Scientist: One threonine sits at the hub of this site on a cupin type-2 domain-containing protein from Actinoplanes. The binder is a nanobody.

The target sequence is: MFAATPGGGSRPFPASGPAPVVALSFTTVPGMGIFSFDVSVGRPVDAYGSVGLTAQKLVRGAAVEVTVLHVAAGGEIGRHPATADQLFLVTAGRGAVRTGDDDWEPIGAGQAILWRAGVDHATRAEAGITAVVVEMEDMPAQAR

The starting nanobody is: EVQLVESGGGLVQAGGSLRLSCVASGIDIGDRIMAWYRQPPGNERDWVATIIARTAKYADSVKGRFTVSRDNAKNTLYLQMNSLEPEDTATYYCWDNWNRIWGQGTLVTVSS

This is the structural model for those sequences.
């Protein structure tokens, strides 16, 4: 989750200053040139009690969404259920993840985890984590 | 501005049926990742169902009883709820995964 406020305090979307961004799901990301996805271009997110979380939307296609997440050292993504099958690919840093009520397990750069829709999960960053998240229908299980 | 407006909630007896609607404005719901969540009184929000393109997934607690669908011509997401039980009592929320927004919710009360 990003940006949504559950319960007691509805979070309205920020009113844009000048014009609202009208995004087509394919044309704003990785087509024809190099672009940045480091923490400086993302938006802070505090959903689920998350700490030090920044997100950047990368791709929206038919039936797929791609986001980059940055979790600052010592930060976390709070426990929540996955809305869709979710591949969480760590590209930098290290920390730990928790699936459901299982024990925490370490994760770092070059590693990934798949969470099925409805599965609760959480993330803690030790040295910080940068992860690309792919959400889509019926993602096949793969060796990692 | 993207808005989601849920409706169709109400009081229903156990075993009954109800159809919830979520009308979207400011976006076309198309084949987006859309979902229904519910928040029982005094509890956290639980995932109920997700629809992506033509495929739907359901929480185990509602599988076989609830059906999510969408009507793109009306820009509306639906949740058909059958065989309702008191534990289905909750405020039901429509979720647009890309924009990370909820609607205002619609209350469903299932009486025994």
């Amino acid at each position: 989750m990003f940006a949504a406020t559950p319960g007691g305090g509805s979070r309205p979307f920020p009113a844009s200053g000048p014009a609202p961004v009208v995004a087509l799901s394919f044309t704003t990301v990785p087509g024809m040139g190099i672009f940045s996805f480091d923490v400086s271009v993302g938006r802070p997110v505090d959903a689920y009690g998350s700490v030090g979380l920044t997100a950047q939307k990368l791709v929206r296609g038919a039936a797929v969404e791609v986001t980059v997440l940055h979790v600052a050292a010592g930060g976390e993504i709070g426990r929540h259920p996955a809305t869709a099958d979710q591949l969480f690919l760590v590209t930098a840093g290290r920390g730990a993840v928790r699936t459901g009520d299982d024990d925490w397990e370490p994760i770092g750069a070059g590693q990934a985890i798949l969470w099925r829709a409805g599965v609760d999960h959480a993330t803690r960053a030790e040295a910080g984590i940068t992860a690309v998240v792919v959400e889509m229908e019926d993602m096949p299980a793969q060796a990692r | 501005e993207v808005q989601l407006v849920e409706s169709g909630g109400g009081l229903v007896q156990a075993g009954g049926s109800l159809r919830l609607s979520c009308v979207a404005s400011g976006i076309d719901i198309g084949d987006r990742i859309m979902a229904w969540y519910r928040q029982p009184p005094g509890n956290e929000r639980d995932w109920v169902a997700t629809i992506i393109a033509r495929t739907a997934k359901y929480a185990d607690s509602v599988k076989g009883r609830f059906t999510v669908s969408r009507d793109n011509a009306k820009n509306t997401l639906y949740l058909q709820m059958n065989s309702l039980e008191p534990e289905d009592t909750a405020t039901y929320y429509c979720w647009d995964n890309w924009n990370r927004i909820w609607g205002q919710g619609t209350l469903v009360t299932v009486s025994s």

How do they meet?

Colleague: Every structure and binding outcome here is computed, not measured. Numbering runs sequentially along each chain, without an antibody scheme. That threonine is target Thr83, which hydrogen bonds with binder Tyr37 and Thr50 and lies against binder Trp95 and Asn97. The target also presents the acidic Glu65, Asp85, Glu135, Glu137 and Asp138, and a strand bearing the basic Lys57 and Arg60.

Scientist: The first trial changes binder alanine 35 to lysine in CDR1, where the alanine just grazes target Thr83. Should that be avoided?

Colleague: Yes, predicted binding drops, so the starting design stays as our baseline, the best so far. No reliable pose emerges. A long, charged side chain may not fit there.

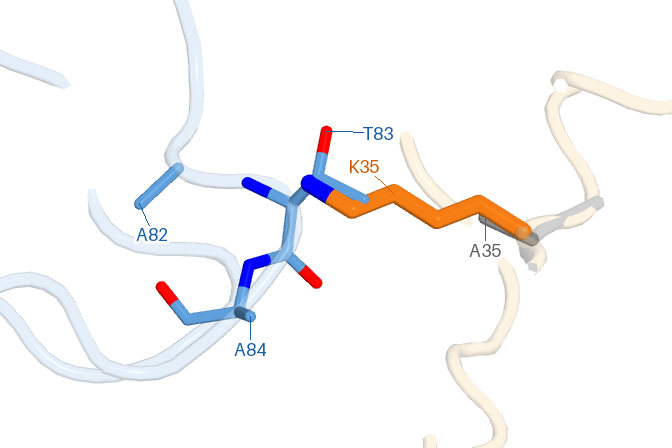
Alanine 35 to lysine, overlaid on the earlier pose, with the old side chain gray, the new one orange and target Ala82, Thr83 and Ala84 blue. Here and below, any dashes link polar atoms that lie close in one sampled model; the text counts only contacts that most of the models share.

Scientist: Does binding survive changing the same alanine 35 to glutamine?

Colleague: No, it is predicted to weaken, again without a trustworthy pose. Glutamine is uncharged, so size is the likelier shared problem.

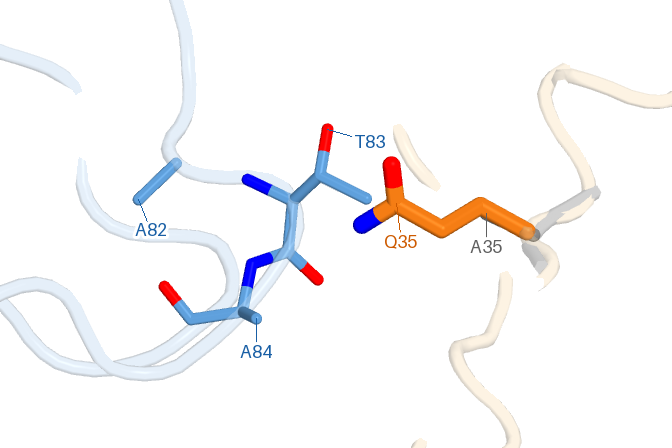
Alanine 35 to glutamine, overlaid on the earlier pose beside target Ala82, Thr83 and Ala84.

Scientist: In CDR2, Thr55 hydrogen bonds to target Glu137. Is the effect of threonine 55 to asparagine positive, negative or null?

Colleague: About null in the prediction, so threonine stays. The pose shifts, and asparagine hydrogen bonds to Glu137 and rests against it, apparently doing much the same job.

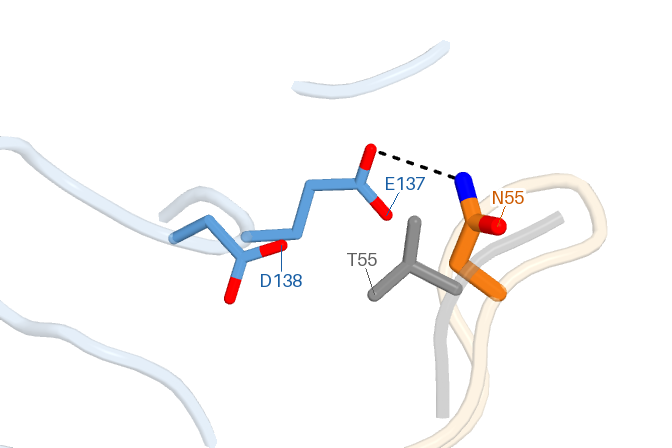
Threonine 55 to asparagine, with target Glu137 and Asp138.

Scientist: In CDR3, Trp95 touches target Thr83, while Trp98 covers target Lys57, Val59, Arg60 and Glu65, its backbone bonding to the first and last. How does a variant with tryptophan 95 to threonine and tryptophan 98 to glutamate compare?

Colleague: It is predicted to bind more weakly than the baseline and cannot be placed with confidence. Losing two broad aromatic surfaces probably costs packing, though their shares cannot be separated.

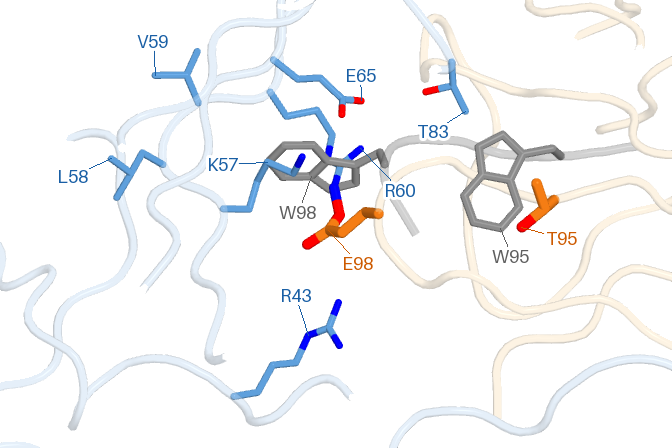
Tryptophan 95 to threonine and tryptophan 98 to glutamate, with target residues including Lys57, Arg60, Glu65 and Thr83.

Scientist: Ile52 in CDR2 contacts target Ala63, Met136 and Glu137, while Ile101 in CDR3 has no steady partner. What happens with isoleucine 52 to glycine plus isoleucine 101 to glutamine?

Colleague: Predicted affinity rises, and both changes enter the baseline. Gly52 only brushes Glu137, and Gln101 makes no lasting contact. The pose shifts, however: binder Asp31 gains a backbone-to-backbone hydrogen bond with target Ala63, and binder Ile33 now meets Ala63 and Met136. Removing bulk may let CDR1 settle closer, but neither change is tested alone.

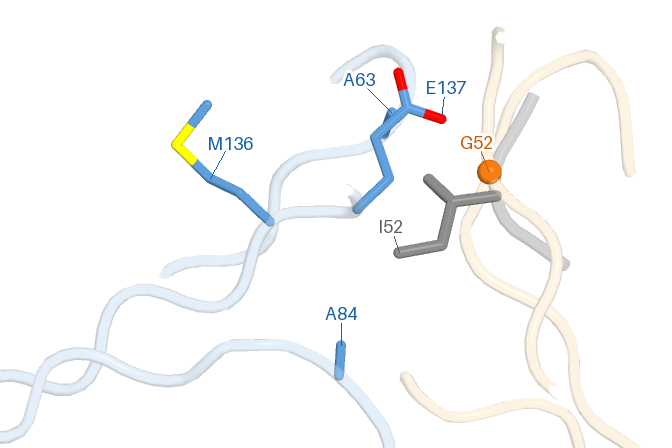
Isoleucine 52 to glycine, with target Ala63, Ala84, Met136 and Glu137.

Scientist: Binder Trp98 still lies across target Lys57, Val59, Arg60 and Glu65. Is tryptophan 98 to lysine expected to enhance or reduce affinity?

Colleague: To reduce it, so tryptophan stays. In a shifted pose, lysine touches target Arg60 and Gly61 and bonds to the Arg60 backbone, but loses the other partners. Binder Asp31 also loses its backbone bond. A thin, positive side chain seems a poor substitute for a ring on this basic strand.

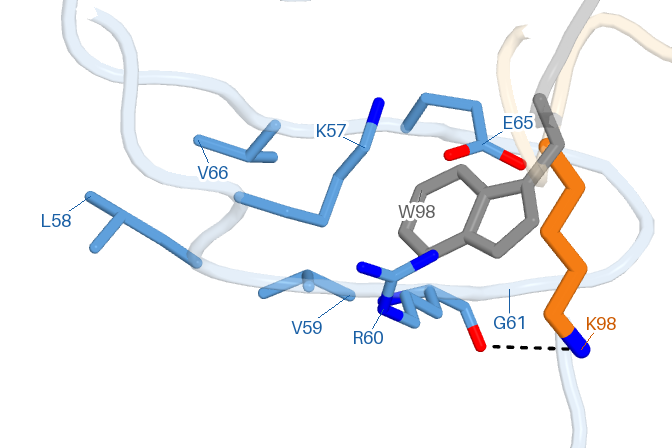
Tryptophan 98 to lysine, with target Lys57 through Gly61, Glu65 and Val66.

Scientist: Asn99 in CDR3 hydrogen bonds to target Lys57. Should asparagine 99 to histidine be avoided?

Colleague: Not necessarily; it is predicted to be neutral and isn't carried forward. Histidine skims target Gly7, Gly8, Thr27, Lys57 and Arg60, and binder Trp102 loses touch with target Ala4. The original hydrogen bond appears dispensable.

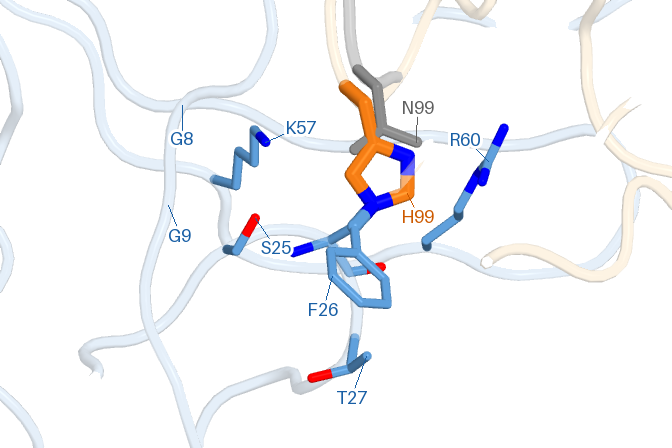
Asparagine 99 to histidine, with target residues including Gly8, Thr27, Lys57 and Arg60.

Scientist: Ile33 in CDR1 nestles among target Ala63, Ala84, Glu135 and Met136, while binder Gln101 has no regular contact. Does binding survive isoleucine 33 to arginine with glutamine 101 to isoleucine?

Colleague: No, predicted binding weakens sharply, with no dependable pose. Arginine may be too long and polar for that partly nonpolar niche, although the reversal at 101 could contribute.

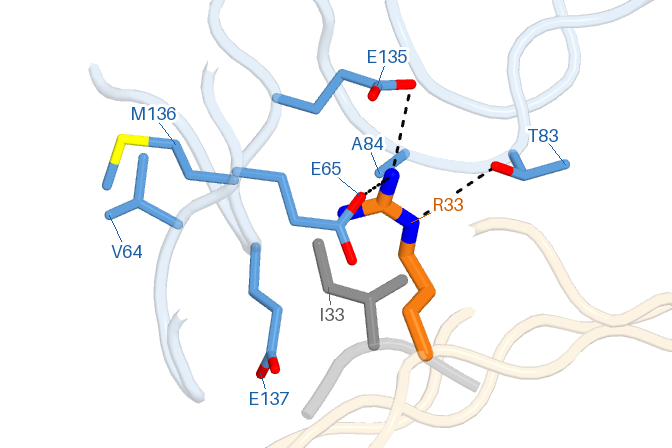
Isoleucine 33 to arginine, with target residues including Glu65, Ala84, Glu135 and Met136.

Scientist: Binder Thr55 now bonds to target Glu137 through both backbone and side chain. Is threonine 55 to lysine positive, negative or null for affinity?

Colleague: Essentially null, as computed, so the baseline stands. The pose shifts, and lysine keeps the backbone bond and forms a salt bridge with target Asp138. That gain may merely offset losing the side-chain bond and the contact between binder Trp102 and target Ala4.

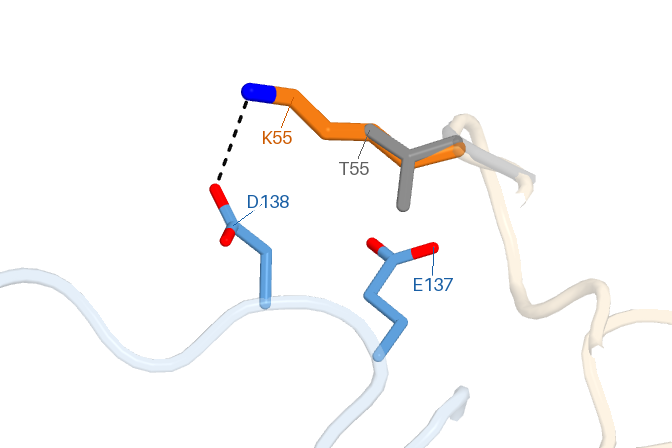
Threonine 55 to lysine, with target Glu137 and Asp138.

Scientist: Binder Ile33 occupies its niche, and Asn97 in CDR3 hydrogen bonds to target Glu65, Thr83 and Glu135. How does isoleucine 33 to tryptophan with asparagine 97 to threonine compare with the baseline?

Colleague: It is modelled as binding far more weakly, and no convincing pose appears. Tryptophan may overfill the niche, and threonine may not reach asparagine's partners. Either could be responsible.

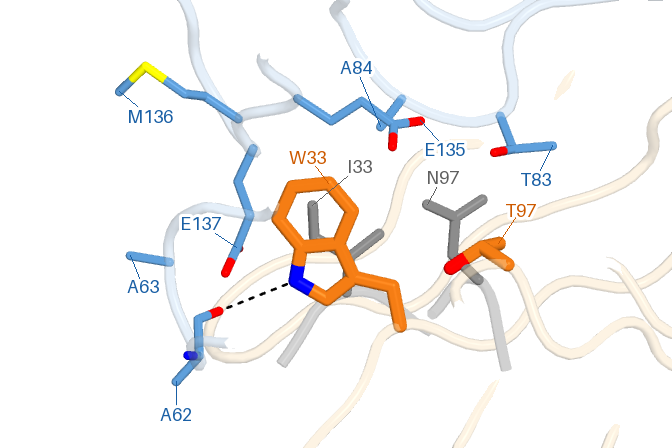
Isoleucine 33 to tryptophan and asparagine 97 to threonine, with target residues including Ala63, Thr83, Ala84 and Glu135.

Scientist: Back at binder Thr55 and its bonds to target Glu137, how does affinity respond to threonine 55 to isoleucine?

Colleague: Predicted affinity rises, making this the baseline. Isoleucine keeps the backbone bond and lies against both target Glu137 and Asp138. Binder Lys57 also settles against Asp138, though binder Trp102 leaves target Ala4. Since asparagine and lysine bring no gain, nonpolar packing along both acidic residues seems more useful here than pairing with their charged tips.

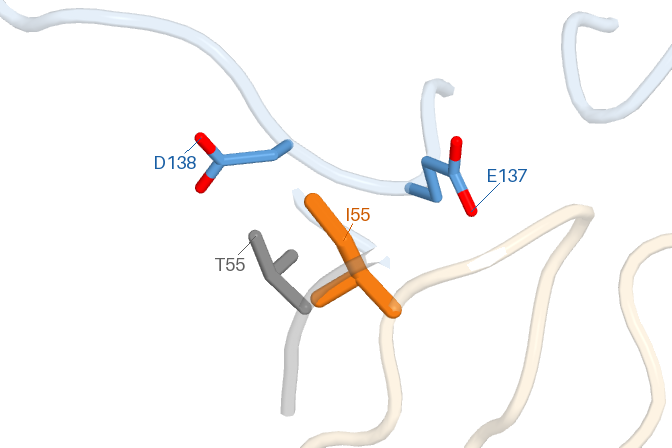
Threonine 55 to isoleucine, with target Glu137 and Asp138.

Scientist: Arg32 in CDR1 rests on target Arg60, with their positive charges close. Is arginine 32 to lysine expected to enhance or reduce affinity?

Colleague: To enhance it, and the change joins the baseline. Lysine still touches Arg60, but the charges no longer crowd, which probably eases repulsion. Binder Ile33 gains a backbone bond to Arg60 and binder Asn97 fits against target Glu65, while binder Lys57 loses its packing against target Asp138.

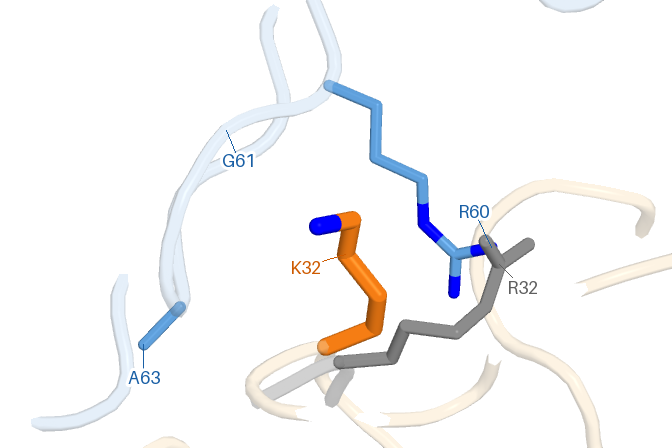
Arginine 32 to lysine, with target Arg60, Gly61 and Ala63.

Scientist: Binder Asn97 still bonds to target Glu65, Thr83 and Glu135. Should asparagine 97 to arginine be avoided?

Colleague: Yes, predicted binding drops steeply, leaving no credible pose. Two glutamates might seem to invite a positive charge, but arginine is probably too large to reproduce that compact network.

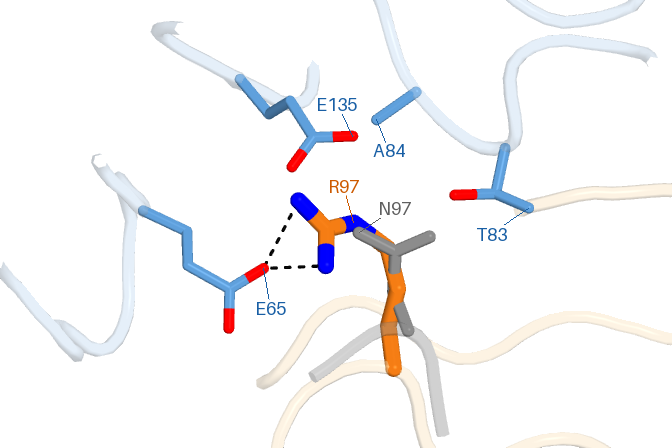
Asparagine 97 to arginine, with target Glu65, Thr83, Ala84 and Glu135.

Scientist: Binder Ile33 now touches target Ala63, Glu65, Ala84, Glu135 and Met136, and Asp96 in CDR3 forms a salt bridge with target Arg60. Does binding survive isoleucine 33 to tyrosine with aspartate 96 to glutamine?

Colleague: No, it is predicted to weaken greatly. Tyrosine bonds to the backbones of target Ala63 and Glu137, but the pose shifts, binder Asp31 loses its backbone bond, and Gln96 scarcely reaches Arg60. The ring's bulk, the lost salt bridge or both may outweigh the new bonds.

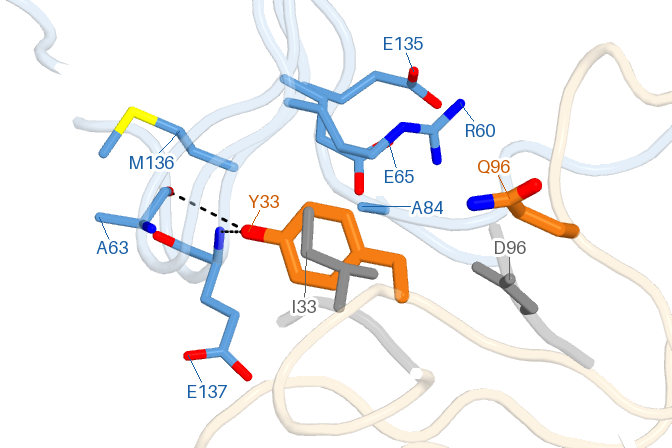
Isoleucine 33 to tyrosine and aspartate 96 to glutamine, with target residues including Arg60, Ala63 and Glu137.

Scientist: Binder Ile33 has those same partners, and Gly52 lightly touches target Ala63 and Glu137. Is isoleucine 33 to asparagine with glycine 52 to valine positive, negative or null?

Colleague: Strongly negative for predicted affinity, with the pose uncertain. Asparagine may sacrifice nonpolar packing, while valine may put obstructive bulk back at 52.

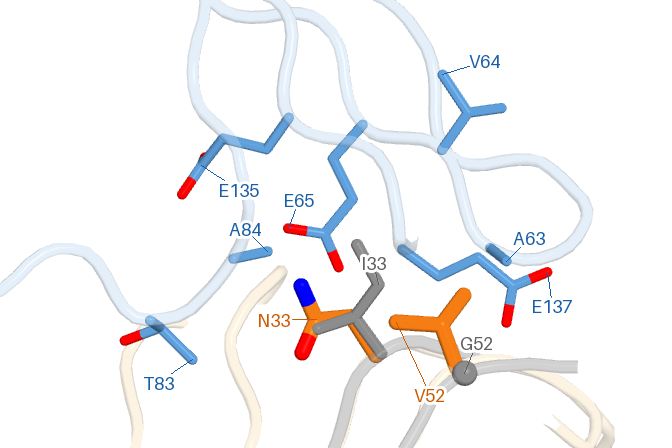
Isoleucine 33 to asparagine and glycine 52 to valine, overlaid on the earlier pose near target Ala63, Ala84, Glu135 and Glu137.

Scientist: In that same niche, how does isoleucine 33 to lysine alone compare with the baseline?

Colleague: It is predicted to bind far more weakly, without a settled pose. This trial isolates position 33 and suggests that, despite the neighboring glutamates, the niche prefers a compact hydrophobic side chain.

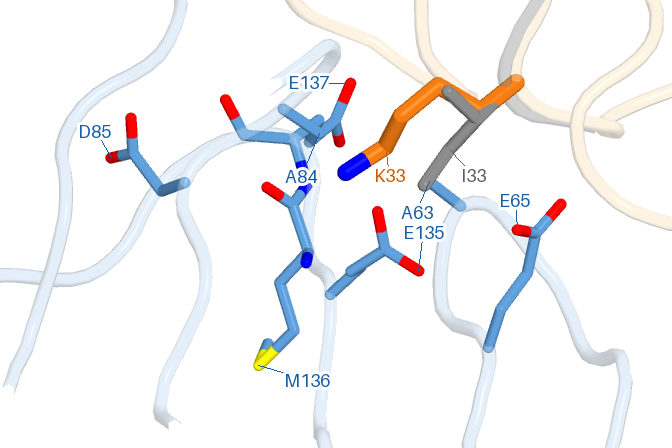
Isoleucine 33 to lysine, overlaid on the earlier pose near target Ala63, Glu65, Ala84, Glu135 and Met136.

Scientist: Binder Ala35 grazes target Thr83, and Arg54 in CDR2 bonds through its backbone to target Glu137. What follows from alanine 35 to glycine with arginine 54 to tyrosine?

Colleague: Predicted affinity falls a long way, and there is no reliable pose to explain it. Glycine might loosen the backbone, or losing arginine might reduce attraction to this acidic region.

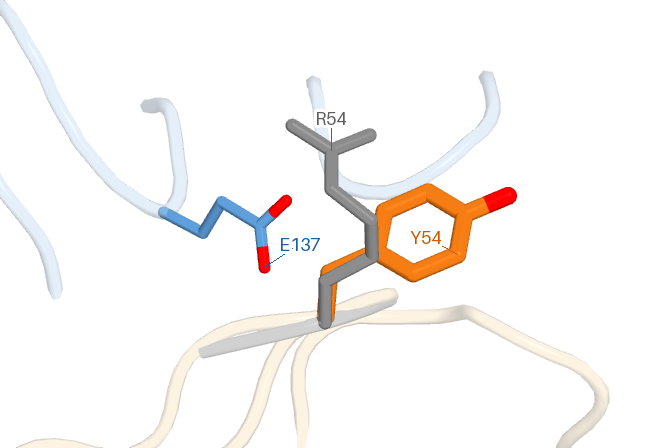
Arginine 54 to tyrosine, overlaid on the earlier pose beside target Glu137.

Scientist: Which design comes out best overall?

Colleague: The one combining arginine 32 to lysine, isoleucine 52 to glycine, threonine 55 to isoleucine and isoleucine 101 to glutamine. It is predicted to bind far better than the start, with moderate confidence in its interface.

Its sequence is: EVQLVESGGGLVQAGGSLRLSCVASGIDIGDKIMAWYRQPPGNERDWVATIGARIAKYADSVKGRFTVSRDNAKNTLYLQMNSLEPEDTATYYCWDNWNRQWGQGTLVTVSS

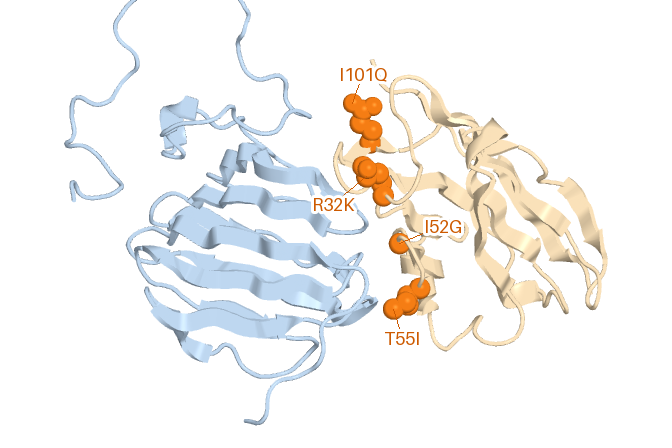
The final complex, with the target pale blue, the binder pale orange and side chains that differ from the start as orange spheres.

Scientist: So what does this target want from a binder?

Colleague: The predictions favor a compact hydrophobic isoleucine at binder position 33 and a short, polar asparagine at 97, linking target Glu65, Thr83 and Glu135. They favor an aromatic Trp98 across the target's basic strand, and lysine over arginine at 32, beside target Arg60. In CDR2 they favor nonpolar isoleucine at 55 and probably glycine at 52, though that gain comes paired with Gln101.

The favored design also surrounds target Thr83 with binder Tyr37, Thr50 and Trp95, and rests binder Trp47 on target Pro81, Ala117 and Gly118. Its backbone from 53 to 55 bonds to target Glu137, while salt bridges join binder Asp96 to target Arg60 and binder Lys57 to target Asp85 and Asp138. No trial isolates these contacts.

The predictions argue against long side chains at 35, lysine at 98, and long, positive residues at 33 or 97, where fit appears to matter more than matching the target's negative charge.